Interviewer: What is the target?

Designer: It is the leucine-responsive regulatory protein from Burkholderiales, or possibly one domain of it. Its site offers a helical face beside an exposed strand.

Interviewer: Here is the target sequence: MKWLETQGYIRGYRAEIDRRKIGLGVLAFVRVDAERNTAAATRALEEAIRRIPQVIACHYISGSGTFELQVMTTDLDAFSALALETLLNLPNFKDLHTSFSLGEVKAGAALPLQHLERAGRH

And the starting 65-residue minibinder: MSEEELEEIFNRLAELHTKRLNEMGVDFEIKATVDDDEDLVYELDFTLTKDGKEKKLHIELNSLN

Structure prediction before any mutation:
């Protein structure tokens, strides 16, 4: 364990929490289309997104300058407030496309490590 | 999720967004559609103007029959 941490393989520890038991009933997937794709404009959008605590993940997706956000809020009212009071004020934002999670088929899965099996099969 | 529950969520979001946009003094247009050709899909589109630029908010809710 210490060696994995000192070499940077283990970046930290956190508990896995059932979001519904702590009242986070809304999980939304928000695709943010950027208005401009210059390096400076993209960086400004990234920095603004990083400051939003309800955004638990954000990926810059290949293609036309789109960011995919995973957003958690307590309820639909809180989501509406976030969308209209925070996301609308993002710099370099053009369009928002939102889908809500209707069911989590698989979440929090362990990393696939099969490619690291070198000697254990013998 | 039943179609009834999905419709309630759709209507609630439309109400919440509309109320907030009105309180914020933002001019907007709203379009709500239901597409049931293959799957039941509720779509809610807000077109609004912010800082002289048109912005679009699209919400999609799907039902599996």
């Amino acid at each position: 364990m210490k060696w994995l941490e000192t070499q940077g393989y283990i970046r930290g520890y956190r508990a896995e929490i059932d979001r519904r038991k702590i009242g986070l009933g809304v999980l939304a997937f928000v695709r943010v289309d950027a208005e401009r794709n210059t390096a400076a404009a993209t960086r400004a959008l990234e920095e603004a997104i990083r400051r939003i605590p309800q955004v638990i993940a954000c990926h810059y997706i290949s293609g036309s300058g789109t960011f995919e956000l995973q957003v958690m809020t307590t309820d639909l009212d809180a989501f509406s407030a976030l969308a209209l009071e925070t996301l609308l004020n993002l710099p370099n934002f053009k369009d928002l496309h939102t889908s809500f999670s209707l069911g989590e088929v698989k979440a929090g899965a362990a990393l696939p490590l099969q490619h690291l099996e070198r000697a254990g099969r013998h | 999720m039943s179609e009834e529950e999905l419709e309630e969520i759709f209507n609630r979001l439309a109400e919440l967004h509309t109320k907030r946009l009105n309180e914020m003094g933002v001019d907007f247009e709203i379009k709500a559609t239901v597409d049931d050709d293959e799957d039941l899909v509720y779509e809610l589109d807000f077109t609004l103007t912010k800082d002289g630029k048109e912005k679009k908010l699209h919400i999609e809710l799907n039902s599996l029959n």

How do they meet?

Designer: The binder's first helix lies against the target's helical face, around L76 to L84, while its third strand pairs with target L96 and T98. All structures and binding outcomes here are computed, and no experiment supports them.

Interviewer: The starting binder is our working design, and the first candidate is R20N/E60K/L61K. Binder R20 forms salt bridges with target D77 and E85, E60 pairs with the backbone of T98, and L61 rests on F100.

Designer: Predicted binding is sharply reduced, and no reliable pose emerges. Losing the salt bridges and putting a charge beside F100 are both plausible causes.

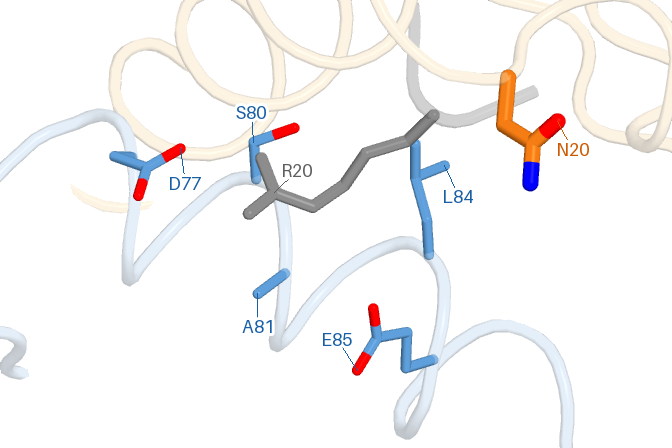
R20N laid onto the earlier pose near target D77, S80 and E85, with the old side chain gray, the new orange and target residues blue. Here and below, any dashes link polar atoms that lie close in one sampled model; the text counts only contacts that most of the models share.

Interviewer: What about K50D/K53R/K55N? These lysines reach target N89, E35 and F93/K94, respectively.

Designer: Predicted binding is essentially unchanged, so the working design stays. D50 lets go of the target, but R53 keeps the E35 salt bridge and N55 hydrogen-bonds to the backbone of K94. This edge seems adaptable.

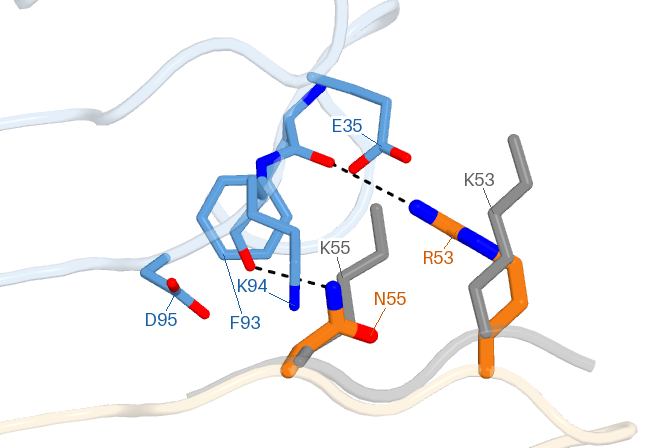
K55N and K53R near target E35, F93 and K94.

Interviewer: And K55N/E60K/L61I, at positions touching target F93, T98 and F100?

Designer: No real change in binding is predicted. K60 retains the backbone pairing, which needs no particular side chain. I61 only grazes F100, so close contact there appears dispensable.

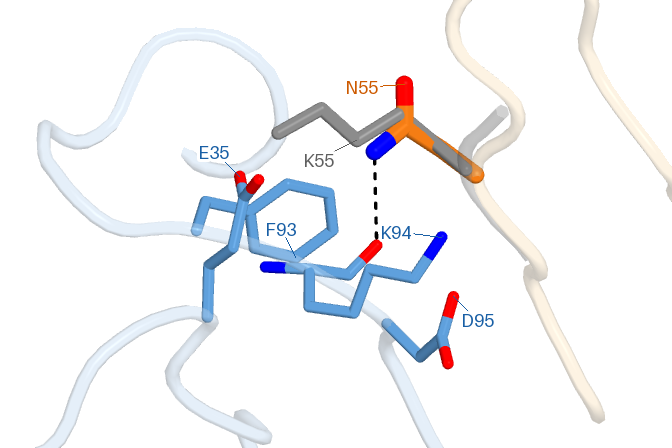
K55N near target F93 and K94.

Interviewer: Next is R20Y/I30A/T49N. Besides its salt bridges, R20 lies across target S80, A81 and L84. The other two make no lasting contact.

Designer: Predicted binding holds level. Y20 covers those same three residues and hydrogen-bonds to target D77. Reach and packing may therefore matter more than charge.

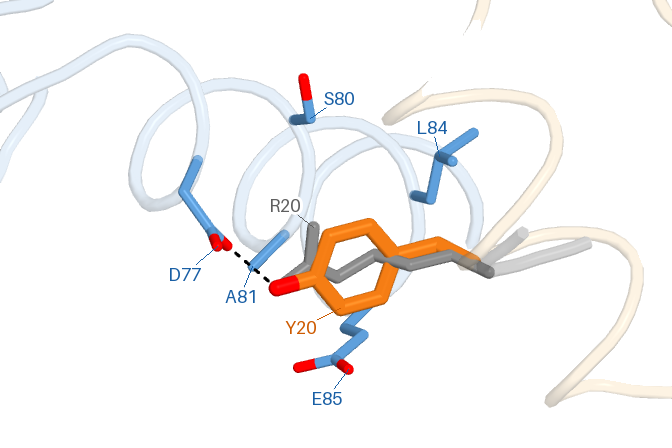
R20Y near target D77, S80, A81 and L84.

Interviewer: L48I/K55Y/E60S changes residues contacting target L88, F93 and T98. What happens?

Designer: This leaves predicted binding about the same. I48 still meets L88, Y55 leans on L88 and F93, and S60 preserves the strand pairing. The added aromatic contact brings no evident benefit.

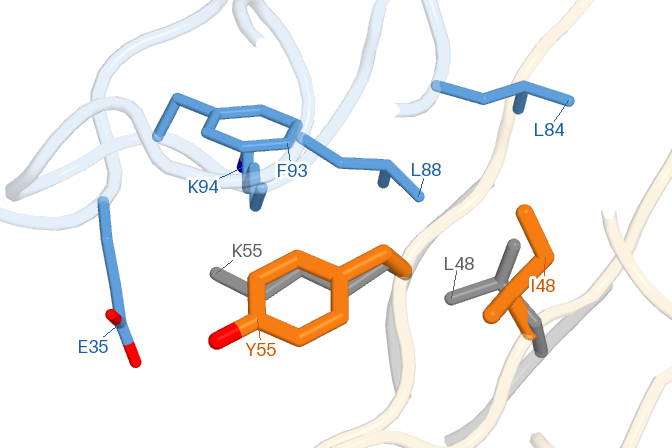
K55Y and L48I near target L88 and F93.

Interviewer: Consider L13F/M24F/E60V. Binder L13 sits against target L76 and F100, M24 against L84, and E60 pairs with T98.

Designer: The candidate is predicted to impair binding severely. Yet the old contacts survive, while F13 adds target F79 and F24 adds E85, so the contacts do not explain it. Two bulky rings might crowd the helix.

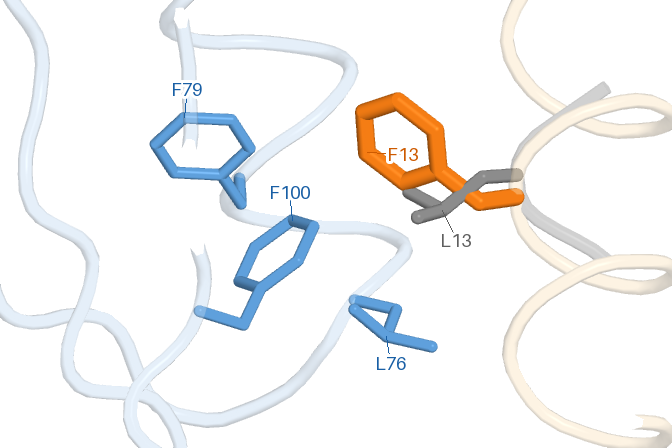
L13F near target L76, F79 and F100.

Interviewer: What of R20A/H58Y/L61W? R20 spans target D77 to E85, H58 pairs with the target strand and touches H97, and L61 meets F100.

Designer: Predicted binding is greatly reduced. Y58 keeps its contacts and W61 extends to target L102, but A20 touches only L84. Stripping position 20 is a likely cause, though the tryptophan's bulk could contribute.

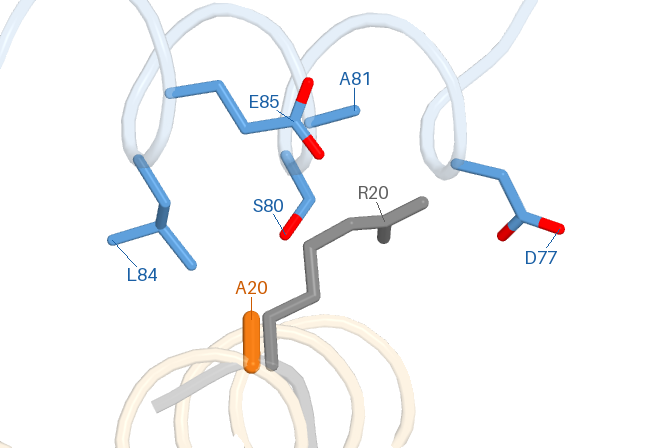
R20A near target D77, L84 and E85.

Interviewer: Now R20K/L21N/K56L. R20 bridges the target's acids, L21 lies on target L84, and K56 contacts D95 and L96.

Designer: There is a large reduction in predicted binding, with no dependable pose. Lysine keeps the charge but lacks arginine's broad, flat tip, and asparagine is a poor partner for leucine. Neither can be blamed alone.

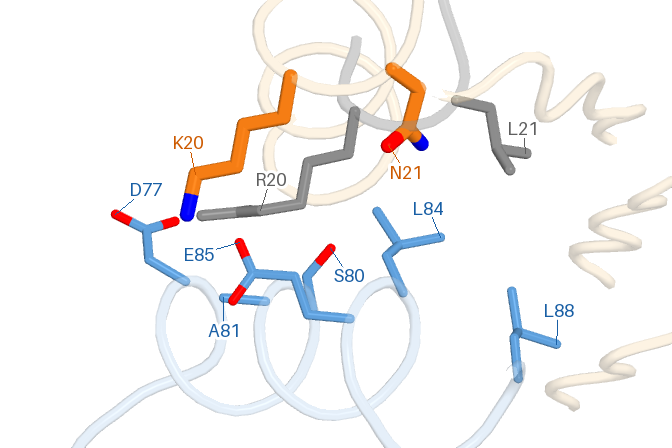
R20K and L21N near target D77, L84 and E85.

Interviewer: How does L16Q/K55V/E60Y fare? L16 touches target L76, D77 and S80, K55 hydrogen-bonds to the backbone of F93, and E60 pairs with T98.

Designer: It is predicted to impair binding. Q16 loses L76, V55 touches F93 without the hydrogen bond, and Y60 keeps the pairing. Lost hydrophobic cover on L76 may be part of the cost.

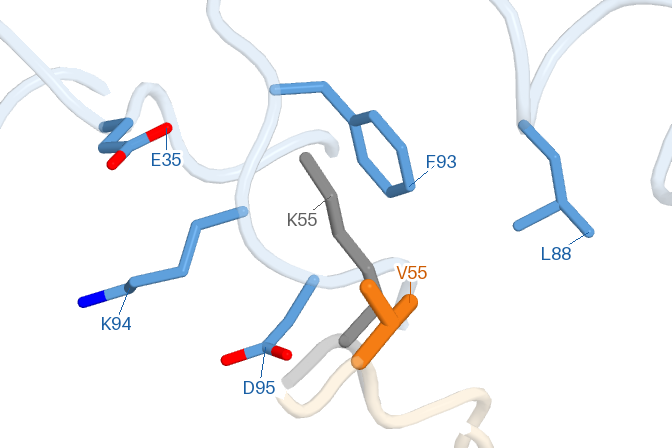
K55V near target F93 and K94.

Interviewer: Take R12E/K55H/H58S. R12 rests on target L76, K55 on F93 and K94, and H58 on H97.

Designer: Predicted binding is improved, and this becomes the working design. E12 still touches L76. H55 nestles against target L88 and F93 and hydrogen-bonds to the backbone of K94, while S58 hydrogen-bonds to H97. These polar contacts may secure the strand, but no single mutation can be credited.

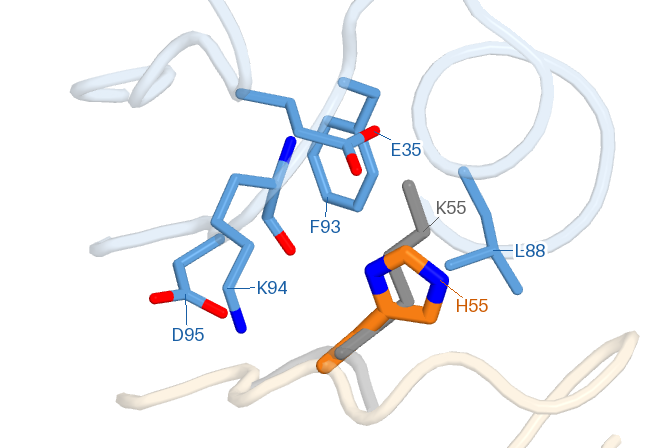
K55H near target L88, F93 and K94.

Interviewer: From there, what about L16E/E60F/L61Y? L16 now contacts target L76 and D77, while E60 and L61 still meet T98 and F100.

Designer: Here predicted binding is reduced. E16 gives up L76 and brings a negative charge close to D77, probably causing repulsion. F60 stays paired, but Y61 loses F100.

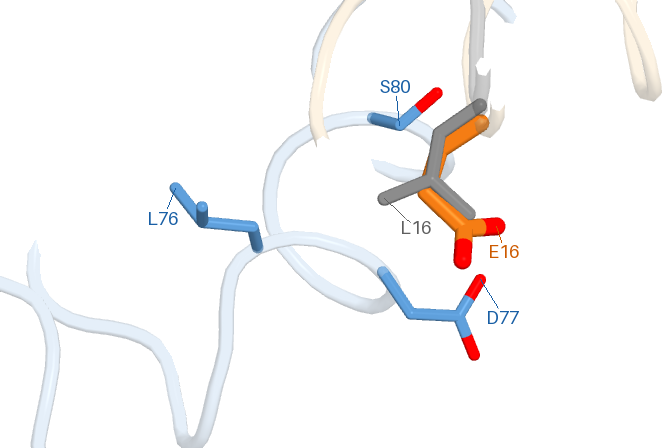
L16E near target L76 and D77.

Interviewer: And L16F/K50R/E60Y? L16 covers target L76 and D77, K50 reaches L88 and N89, and E60 pairs with T98.

Designer: Predicted binding is roughly unchanged, so it is not adopted. F16 keeps both contacts, consistent with a hydrophobic preference there. R50 and Y60 add hydrogen bonds to target L88's backbone and H97, respectively, perhaps offset by packing lost elsewhere.

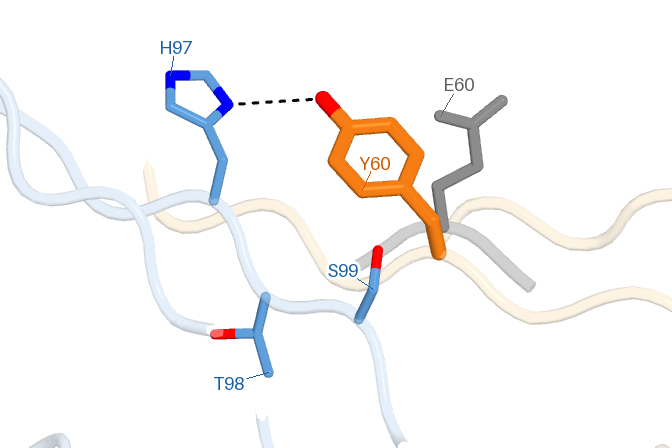
E60Y near target H97 and T98.

Interviewer: Then comes R20L/L48Q/L61A, replacing the partners of target D77/E85, L88 and F100.

Designer: This is predicted to impair binding heavily, and the pose becomes uncertain. Leucine cannot hydrogen-bond to D77 as arginine and tyrosine do, and the other mutations remove hydrophobic surface. All three could contribute.

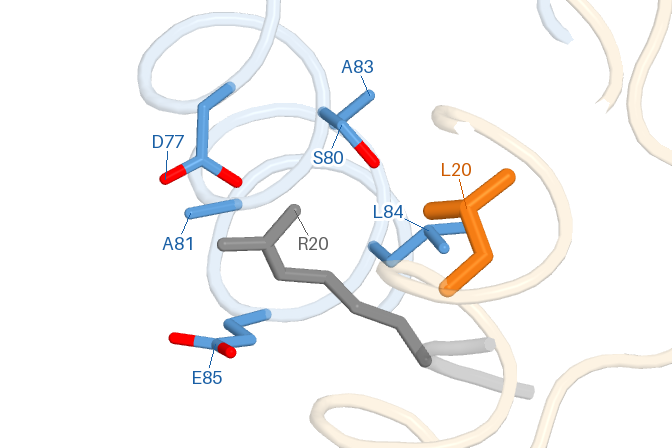
R20L laid onto the earlier pose near target D77, S80 and E85.

Interviewer: What about A14K/D36R/L57V? Binder A14 and D36 have no persistent target contact, and L57 lies against target L96.

Designer: The candidate is predicted to improve binding and becomes the working design. V57 still meets L96, K14 and R36 stay off the interface, and R20 gains packing against target E85. The contacts explain little. Valine's preference for strands might help, as might the acidic binder's reduced net charge.

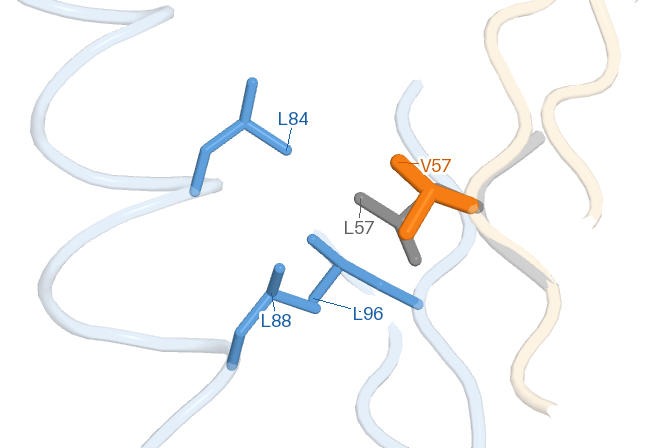
L57V near target L88 and L96.

Interviewer: Next, E29T/I30A/E60V. Of these, only E60 engages the target, at T98.

Designer: Predicted binding is effectively unchanged. T29 and A30 remain out of contact, and V60 pairs as before. That points to the phenylalanines as the trouble in L13F/M24F/E60V, although the background differs.

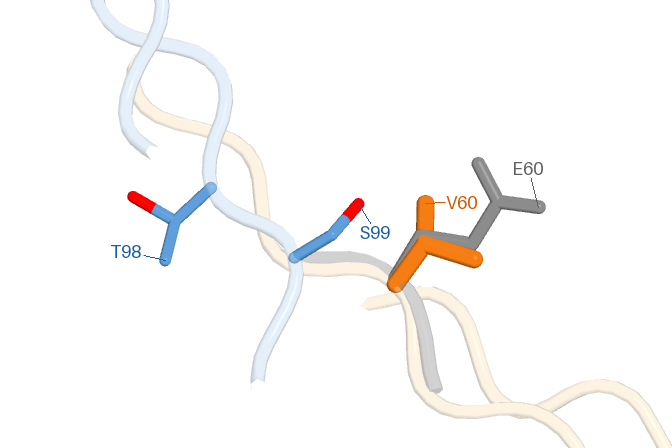
E60V near target T98 and S99.

Interviewer: And L48V/E60D/L61E, at the residues meeting target L88, T98 and F100?

Designer: Predicted binding is reduced. D60 adds a hydrogen bond to target S99, but V48 and E61 both lose contact. Valine may be too short to reach L88, and glutamate is ill suited to F100's ring.

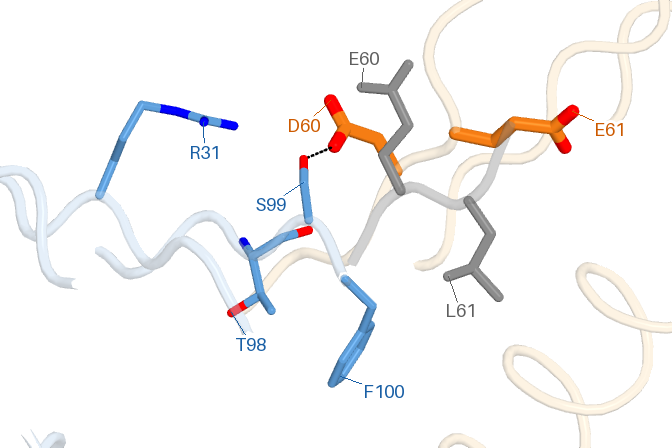
E60D and L61E near target T98, S99 and F100.

Interviewer: What happens with E29S/K56N/S63A? Only K56 regularly contacts the target, at D95 and L96.

Designer: Binding is predicted to stay about the same, and the mutations are not kept. N56 reproduces the lysine's contacts, probably because the hydrogen bonds run through its backbone. S29 and A63 stay clear of the target.

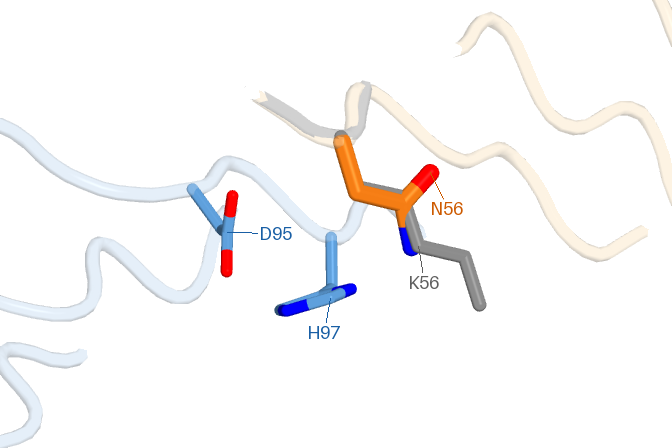
K56N near target D95 and H97.

Interviewer: Which design is best overall?

Designer: The one combining R12E/K55H/H58S with A14K/D36R/L57V. Its predicted binding is improved over the start, and its interface is modelled with confidence.

Its sequence is: MSEEELEEIFNELKELHTKRLNEMGVDFEIKATVDRDEDLVYELDFTLTKDGKEHKVSIELNSLN

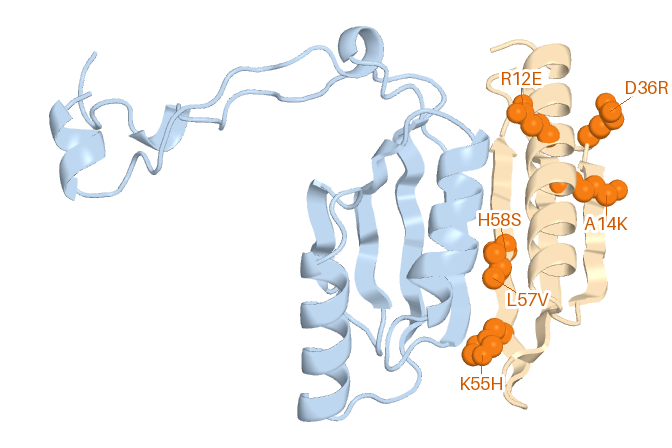
The final complex, with the target pale blue, the binder pale orange and side chains that differ from the start as orange spheres.

Interviewer: So what does this target want from a binder?

Designer: On the binder's helix, the predictions favor a long side chain at position 20 that covers target S80, A81 and L84 and bonds to D77. Arginine does this, and tyrosine is tolerated. They also favor a hydrophobic residue at 16 over target L76, and the original L13, L21 and M24 against the target's hydrophobic patches.

On the strands, they favor intact backbone pairing through binder positions 56, 58 and 60, with wide side-chain freedom at 60. Leucine or isoleucine suits 48, beside target L88, and 61, beside F100. H55, V57 and S58 belong to the best combination.

The predictions argue against polar or acidic residues at 16, a shortened side chain at 20, charges at 61, and phenylalanines at both 13 and 24. Because mutations come in groups, each of these preferences is an inference.